# Tuning a minibinder against bacterial sulfite reductase

The target is a bacterial sulfite reductase, possibly a single domain of it: MKNQYVIDRGCKFCFNCKWTCPADAIVVVDDLMQIDQERCRHCGRCYENCPNEAVRIIPLAEKTTATTGETHT

The starting minibinder is: PPKFSDSVTPEQIKAALDELKGHRDMLEKALKVLVDAGLASEEVKEIYEKFKKGEASADEAAEALLDAILNLSKELQVNFANMLANMIDYINQ

A model of the two together, with the target as the first chain:
Amino acid sequence: MKNQYVIDRGCKFCFNCKWTCPADAIVVVDDLMQIDQERCRHCGRCYENCPNEAVRIIPLAEKTTATTGETHT
Amino acid sequence: PPKFSDSVTPEQIKAALDELKGHRDMLEKALKVLVDAGLASEEVKEIYEKFKKGEASADEAAEALLDAILNLSKELQVNFANMLANMIDYINQ
């Protein structure tokens, strides 16, 4: 089971997620701390190591576009 | 919570780096953050490459980090000081 991790605007730029990421997936783009989703190994270290709880978890197995697509809103 | 909020002195940054000198893996990670974020001069990038190969000492890496961080904006200096504090917490757990 994989989770998607995203960094929200609550990030305090302490870089703790960046130096702990084993896939080197954390980048700074346009003054934003972002996770390169193509490099992310879905390990969760960024979530565990963020002292400001700025990392959100989105379960990939429960991201069901098929369910949402069937209702078309 | 962040250890530093408004400002940090050069002495505080140096003290944090001195605590990390016994931990080459942490010094390397700190250098890598600067390089990856586009905040490292060419001189600092050279030190990082030598450090990865074991060709630079912990003292040289710490001195390069101190100089690089002190050349950043005040806000970035605080951010990097907090990163170093988090590294220190990590090695002490």

All structures and binding outcomes here are computed predictions, not measurements.

## 1. N79->G

Q: Could N79->G cost the binder some of its grip on the target?

A: No, the predicted grip tightens. In the binder's fifth helix, N79 rests against target F13, whereas glycine only grazes the target loop at K12, F13 and C14. Removing the side chain may give that loop room to settle against the helix. This mutant becomes the template, the running best on which substitutions are made and judged.

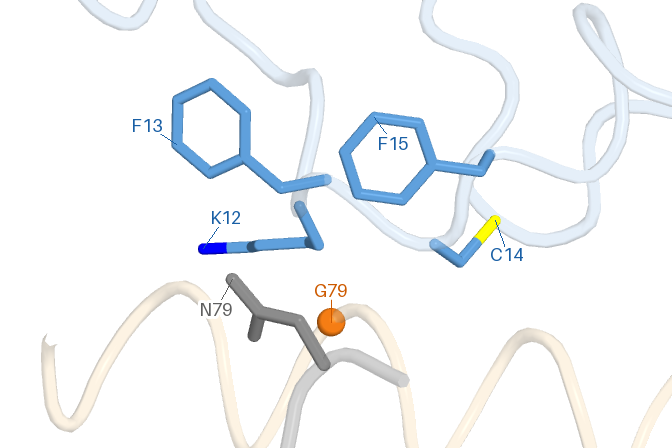
N79->G beside target K12, F13, C14 and F15, with the old side chain gray, the new residue orange and target residues blue. Only one of the repeated predictions is pictured each time, with dashes for its possible hydrogen bonds; the text follows the consensus of the predictions, so the two can differ.

## 2. M26->A, A37->T, L76->I

Q: I only have budget for mutants that improve binding. Does M26->A with A37->T and L76->I qualify?

A: It qualifies; predicted binding rises sharply. In the binder's second helix, A37 simply touches target V28, while T37 lies against target F15, K18 and V27 and forms a backbone-to-backbone hydrogen bond with V28. Binder position 76 moves from target F15 to F13 and D31, and A26 gives up the methionine's contact with target W19.

Elsewhere, binder L39 gains target V28 and binder E75 gains target F13, while binder K32, N86 and Y90 release target D24, N16 and W19, respectively. Docking against the V28 strand plausibly outweighs those losses, though no single substitution can take the credit. All three enter the template.

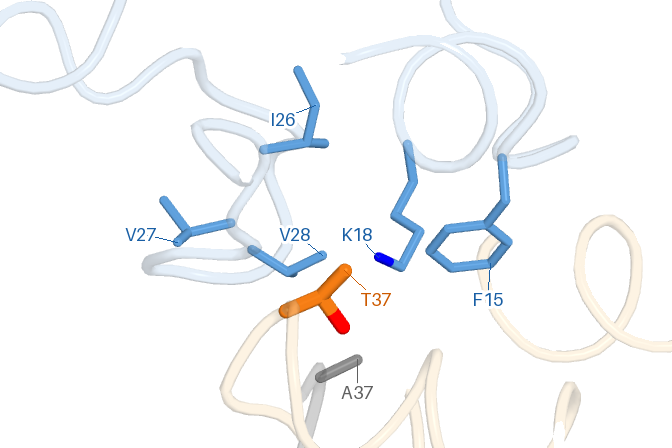
A37->T with target F15, K18, I26, V27 and V28.

## 3. A15->E, I76->L, G79->N

Q: Do A15->E, I76->L and G79->N make this binder stickier to the target?

A: No, it is predicted to be far less sticky. Binder position 15 stays out of contact, L76 loses target F13 and D31, and N79 leans on F13 again. The binder shifts, recovering its old contacts through K32, N86 and Y90 but losing its hold on target V28 and the contact between its V33 and target W19. The template stands.

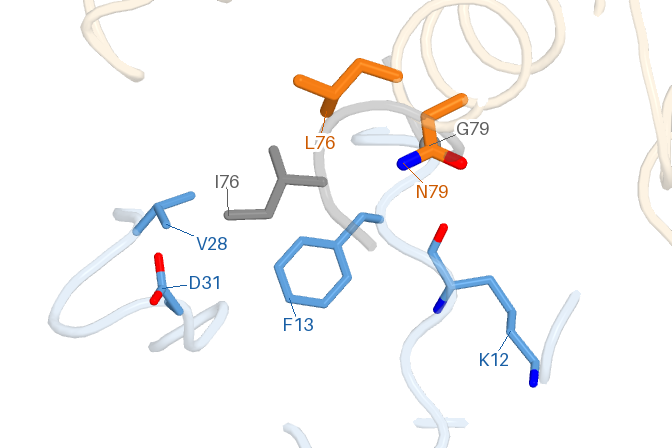
G79->N and I76->L with target K12, F13, V28 and D31.

## 4. T37->G, I76->T

Q: Could T37->G with I76->T cost the binder some of its grip?

A: Yes, the predicted grip loosens greatly, and the binder cannot be placed reliably. Glycine removes the side chain that meets target F15, K18 and V27, while threonine offers target F13 a smaller, more polar partner than isoleucine. Either loss could be responsible. The template is unchanged.

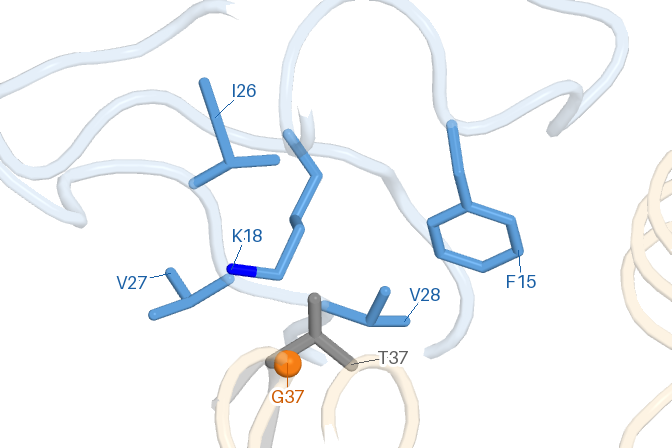
T37->G, laid onto the template's pose, with target F15, K18, V27 and V28.

## 5. D36->W

Q: My budget covers only mutants that improve binding. Does D36->W qualify?

A: It doesn't; predicted binding falls steeply, leaving no trustworthy arrangement of the complex. Binder D36 forms a salt bridge with target K18, despite lying near the like-charged target D24. Tryptophan removes that repulsion, but the lost bridge and added bulk probably cost more. D36 stays.

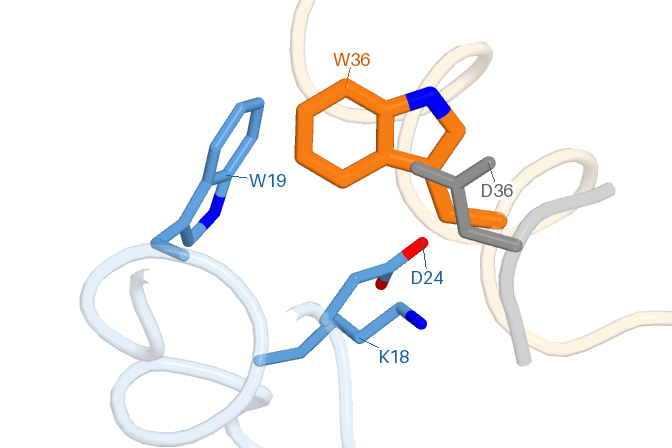
D36->W with target K18, W19 and D24.

## 6. I13->L, V35->I, E75->R

Q: Do I13->L, V35->I and E75->R make the binder stickier?

A: No, it is modelled as about equally sticky. Binder positions 13 and 35 make no lasting target contact before or after. R75 keeps the glutamate's contact with target F13 and adds hydrogen bonds to the backbone of target R9 and C11, while binder S73 bonds to target D31. These gains do not explain the flat result, and the template stays.

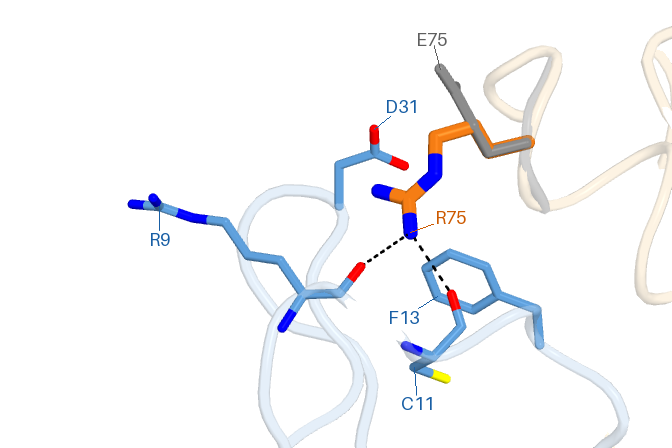
E75->R with target R9, C11, F13 and D31.

## 7. I76->L, G79->N

Q: Could I76->L with G79->N weaken the binder's grip?

A: Yes, the computed grip is much looser. As in mutant 3, L76 leaves target F13 and D31, N79 meets F13, and the binder shifts and loses its backbone bond to target V28. The damage therefore does not require A15->E. Binder I76 and G79 appear to help seat the whole interface, and the template keeps both.

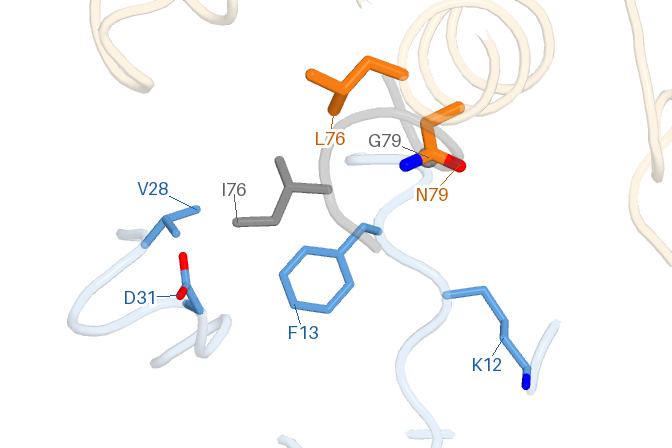
G79->N and I76->L beside target K12, F13, V28 and D31.

## 8. E75->R, G79->M

Q: I can only pay for improved binding. Does E75->R with G79->M qualify?

A: It doesn't; predicted binding drops heavily, and no dependable placement emerges. In the template, both positions face the target loop around F13. Since mutant 6 tolerates R75, suspicion falls on methionine, which may crowd the space that glycine leaves open. Neither substitution is kept.

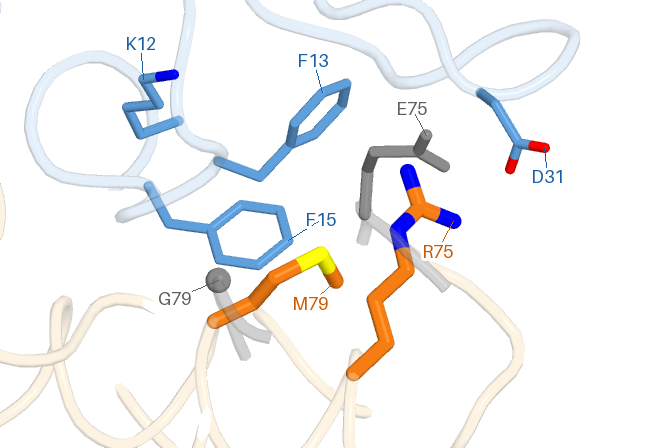
G79->M and E75->R with target K12, F13, F15 and D31.

## 9. L39->M, I76->L

Q: Do L39->M and I76->L make the binder stickier to the target?

A: No, less sticky in the prediction. The binder's loop residue L39 sits against target V28, but methionine only brushes target F15. L76 touches target F13 and F15 instead of F13 and D31. Binder T37 still meets V28 but loses the backbone bond, suggesting that shape matters here as well as hydrophobicity. The template stands.

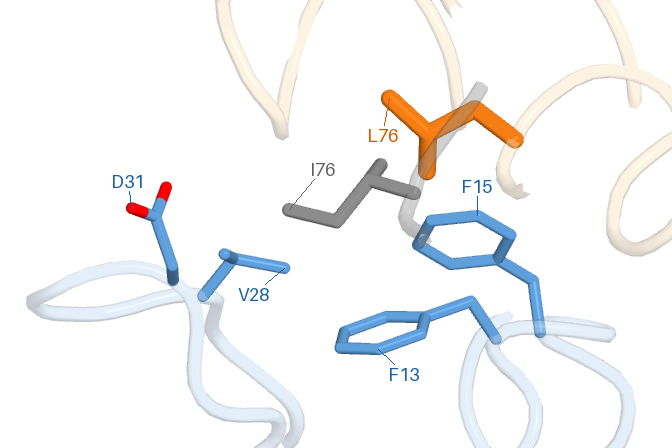
I76->L with target F13, F15, V28 and D31.

## 10. M83->F

Q: Could M83->F cost the binder some of its grip?

A: Yes, the predicted grip loosens. Binder M83 nestles against target F15 and W19, whereas phenylalanine makes only glancing contact with target C14 and W19. A flexible chain probably fits these aromatic residues better than a rigid ring does. M83 stays.

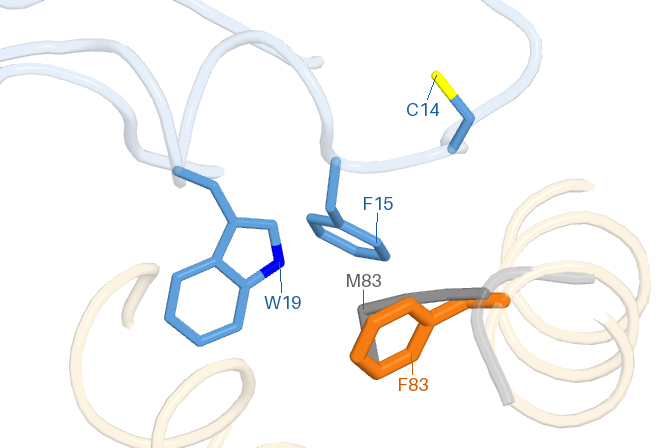
M83->F with target C14, F15 and W19.

## 11. L39->V

Q: I only have budget for better binders. Does L39->V qualify?

A: It doesn't; expected binding goes far down, and the binder's position becomes uncertain. Valine is still hydrophobic, but it is shorter and branches nearer the backbone, so it may fail to meet target V28 as leucine does. The template keeps L39.

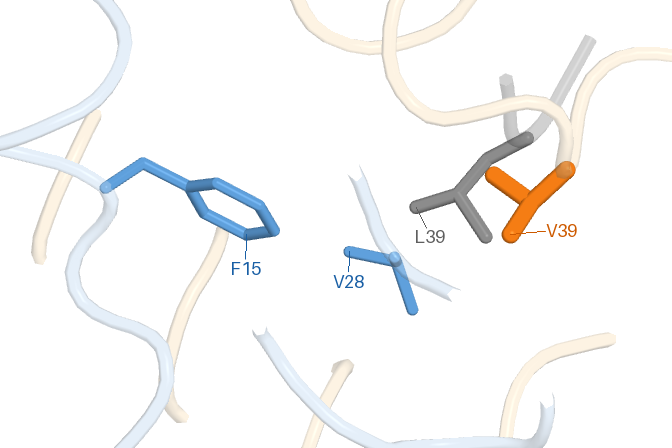
L39->V with target F15 and V28.

## 12. L39->F, E75->D, G79->E

Q: Do L39->F, E75->D and G79->E make this binder stickier?

A: No, it is predicted to be much less sticky, with no credible docking. The mutant puts a ring where leucine meets target V28, shortens the acid beside target F13, and adds bulk and charge at binder position 79. Any of these could disturb the fit, and none is carried forward.

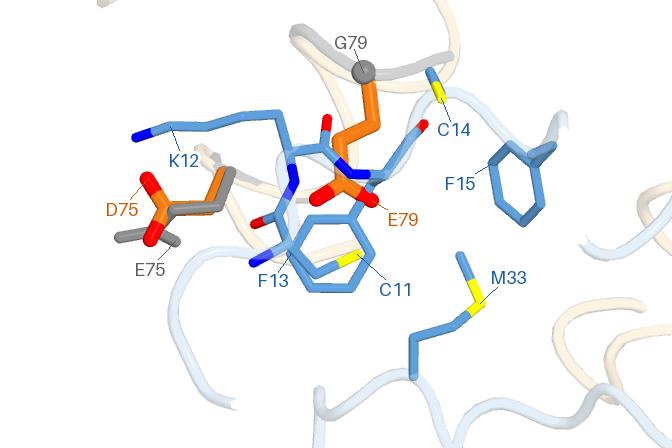
G79->E and E75->D, laid onto the template's pose, with target C11, K12, F13, C14 and F15.

## 13. T37->L

Q: Could T37->L cost the binder some of its hold on the target?

A: Yes, the modelled grip loosens severely, and the complex has no reliable geometry. Binder T37 fits against target F15, K18 and V27 while its backbone bonds to V28. The larger leucine may hold the backbones too far apart. T37 stays.

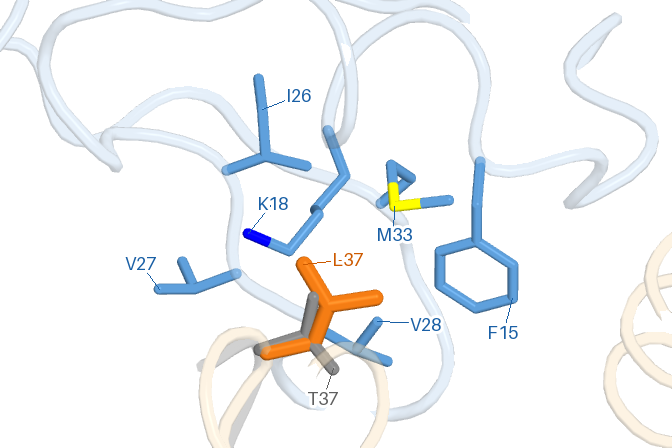
T37->L, laid onto the template's pose, with target F15, K18, I26, V27, V28 and M33.

## 14. I76->V

Q: Only improved binding earns a place in my budget. Does I76->V qualify?

A: It doesn't; predicted binding plunges, and the binder finds no convincing position. Valine is just one carbon smaller than isoleucine, which suggests that the contact with target F13 and D31 depends on the full reach of binder I76. The template is unchanged.

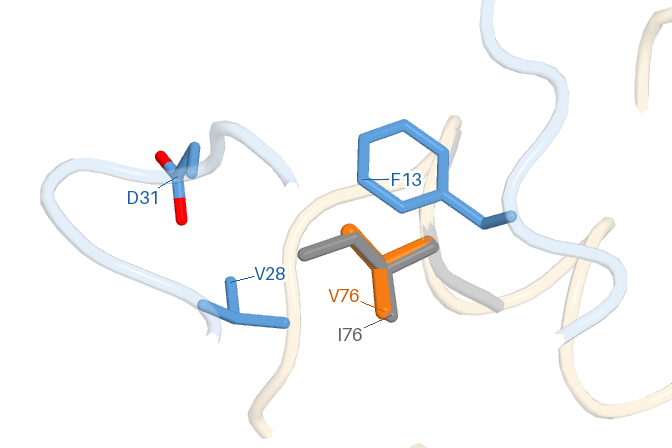
I76->V, laid onto the template's pose, with target F13, V28 and D31.

## 15. A58->P, E75->R

Q: Do A58->P and E75->R make the binder stickier to the target?

A: Yes, it is predicted to be stickier. Like the glutamate it replaces, R75 lies against target F13, but it also donates hydrogen bonds to the backbone of target R9 and C11. Position 58, in the binder's fourth helix, has no persistent target contact as either residue. The same arginine bonds bring no net gain in mutant 6, so contacts alone do not explain the improvement, and credit belongs to the pair. Both enter the template.

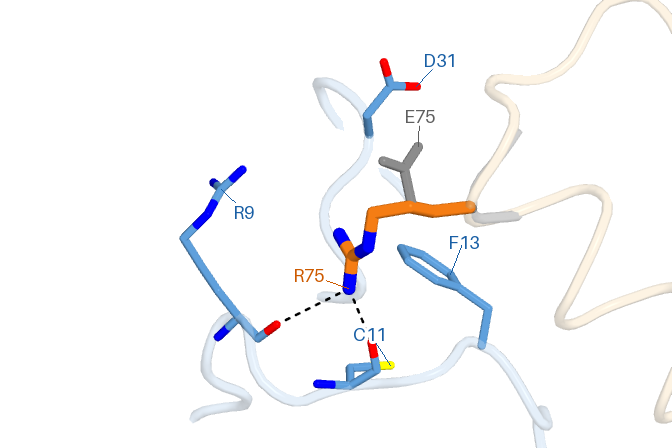
E75->R beside target R9, C11, F13 and D31.

## 16. D36->E, L39->F, R75->S

Q: Could D36->E, L39->F and R75->S cost the binder some of its grip?

A: Yes, the predicted grip is far looser. E36 preserves the salt bridge to target K18 but no longer lies snugly against it. F39 leaves target V28 and only skims F15, and S75 loses target R9, C11 and F13. The binder shifts and its backbone bond to V28 breaks. New contacts from binder P2, K32 and N86 to target N52, D24 and N16 apparently cannot compensate. The template stands.

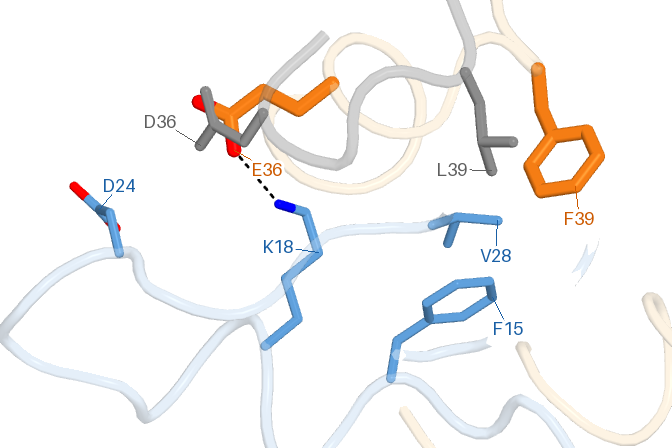
D36->E and L39->F with target F15, K18, D24 and V28.

## 17. L34->A, N71->K

Q: I only have budget for mutants that improve binding. Does L34->A with N71->K qualify?

A: It doesn't; predicted binding goes down. Neither position holds the target before or after, and binder L39 and M87 even gain contact with target F15 and W19, respectively. The contacts do not explain the decline, though trimming L34 might weaken the support for the binder's second helix. Neither substitution is kept.

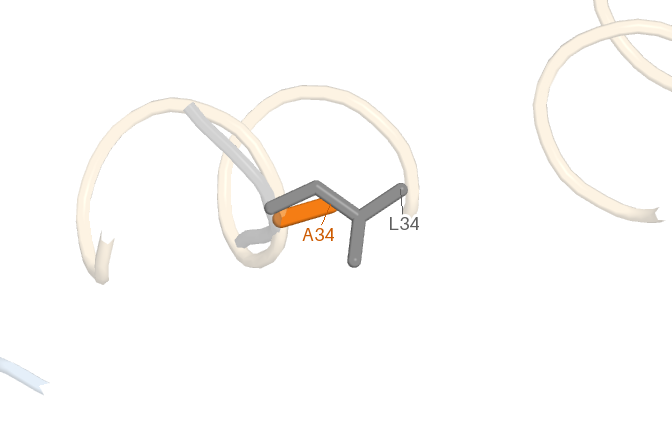
L34->A, with no target residue near enough to be drawn.

## What this target wants from a binder

The best design overall is mutant 15, which carries M26->A, A37->T, A58->P, E75->R, L76->I and N79->G. It is predicted to bind far better than the starting design, and its interface is modelled with confidence.

Its sequence is: PPKFSDSVTPEQIKAALDELKGHRDALEKALKVLVDTGLASEEVKEIYEKFKKGEASPDEAAEALLDAILNLSKRIQVGFANMLANMIDYINQ

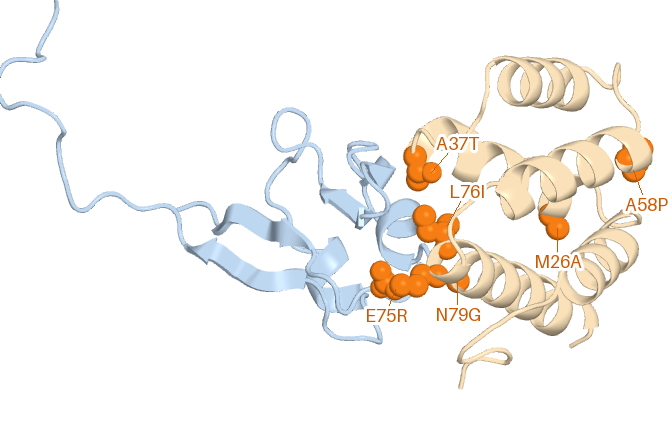
The whole final complex, with the target pale blue, the binder pale orange and side chains that differ from the start as orange spheres.

The predictions favor a binder that sits close against the target's V28 strand. That calls for a compact threonine at binder position 37, whose backbone bonds to V28, and a leucine at 39 to cover the same residue. Nearby, aspartate at binder position 36 pairs with target K18.

At the target's F13 loop, they favor isoleucine at binder position 76 and glycine at 79. Arginine at 75 reaches that loop's backbone, although its predicted benefit appears only alongside binder P58. Target F15 and W19 take mostly hydrophobic cover from binder V33, F80 and a flexible M83, with binder K29 also lying against W19.

The predictions argue against tryptophan at binder position 36, leucine at 37, valine at 39 or 76, and phenylalanine at 83. They also disfavor the side chains tried at 79, though only asparagine is compared with glycine in isolation. Above all, they favor protecting the backbone bond to target V28: every mutant that trades it for contacts elsewhere is predicted to bind worse.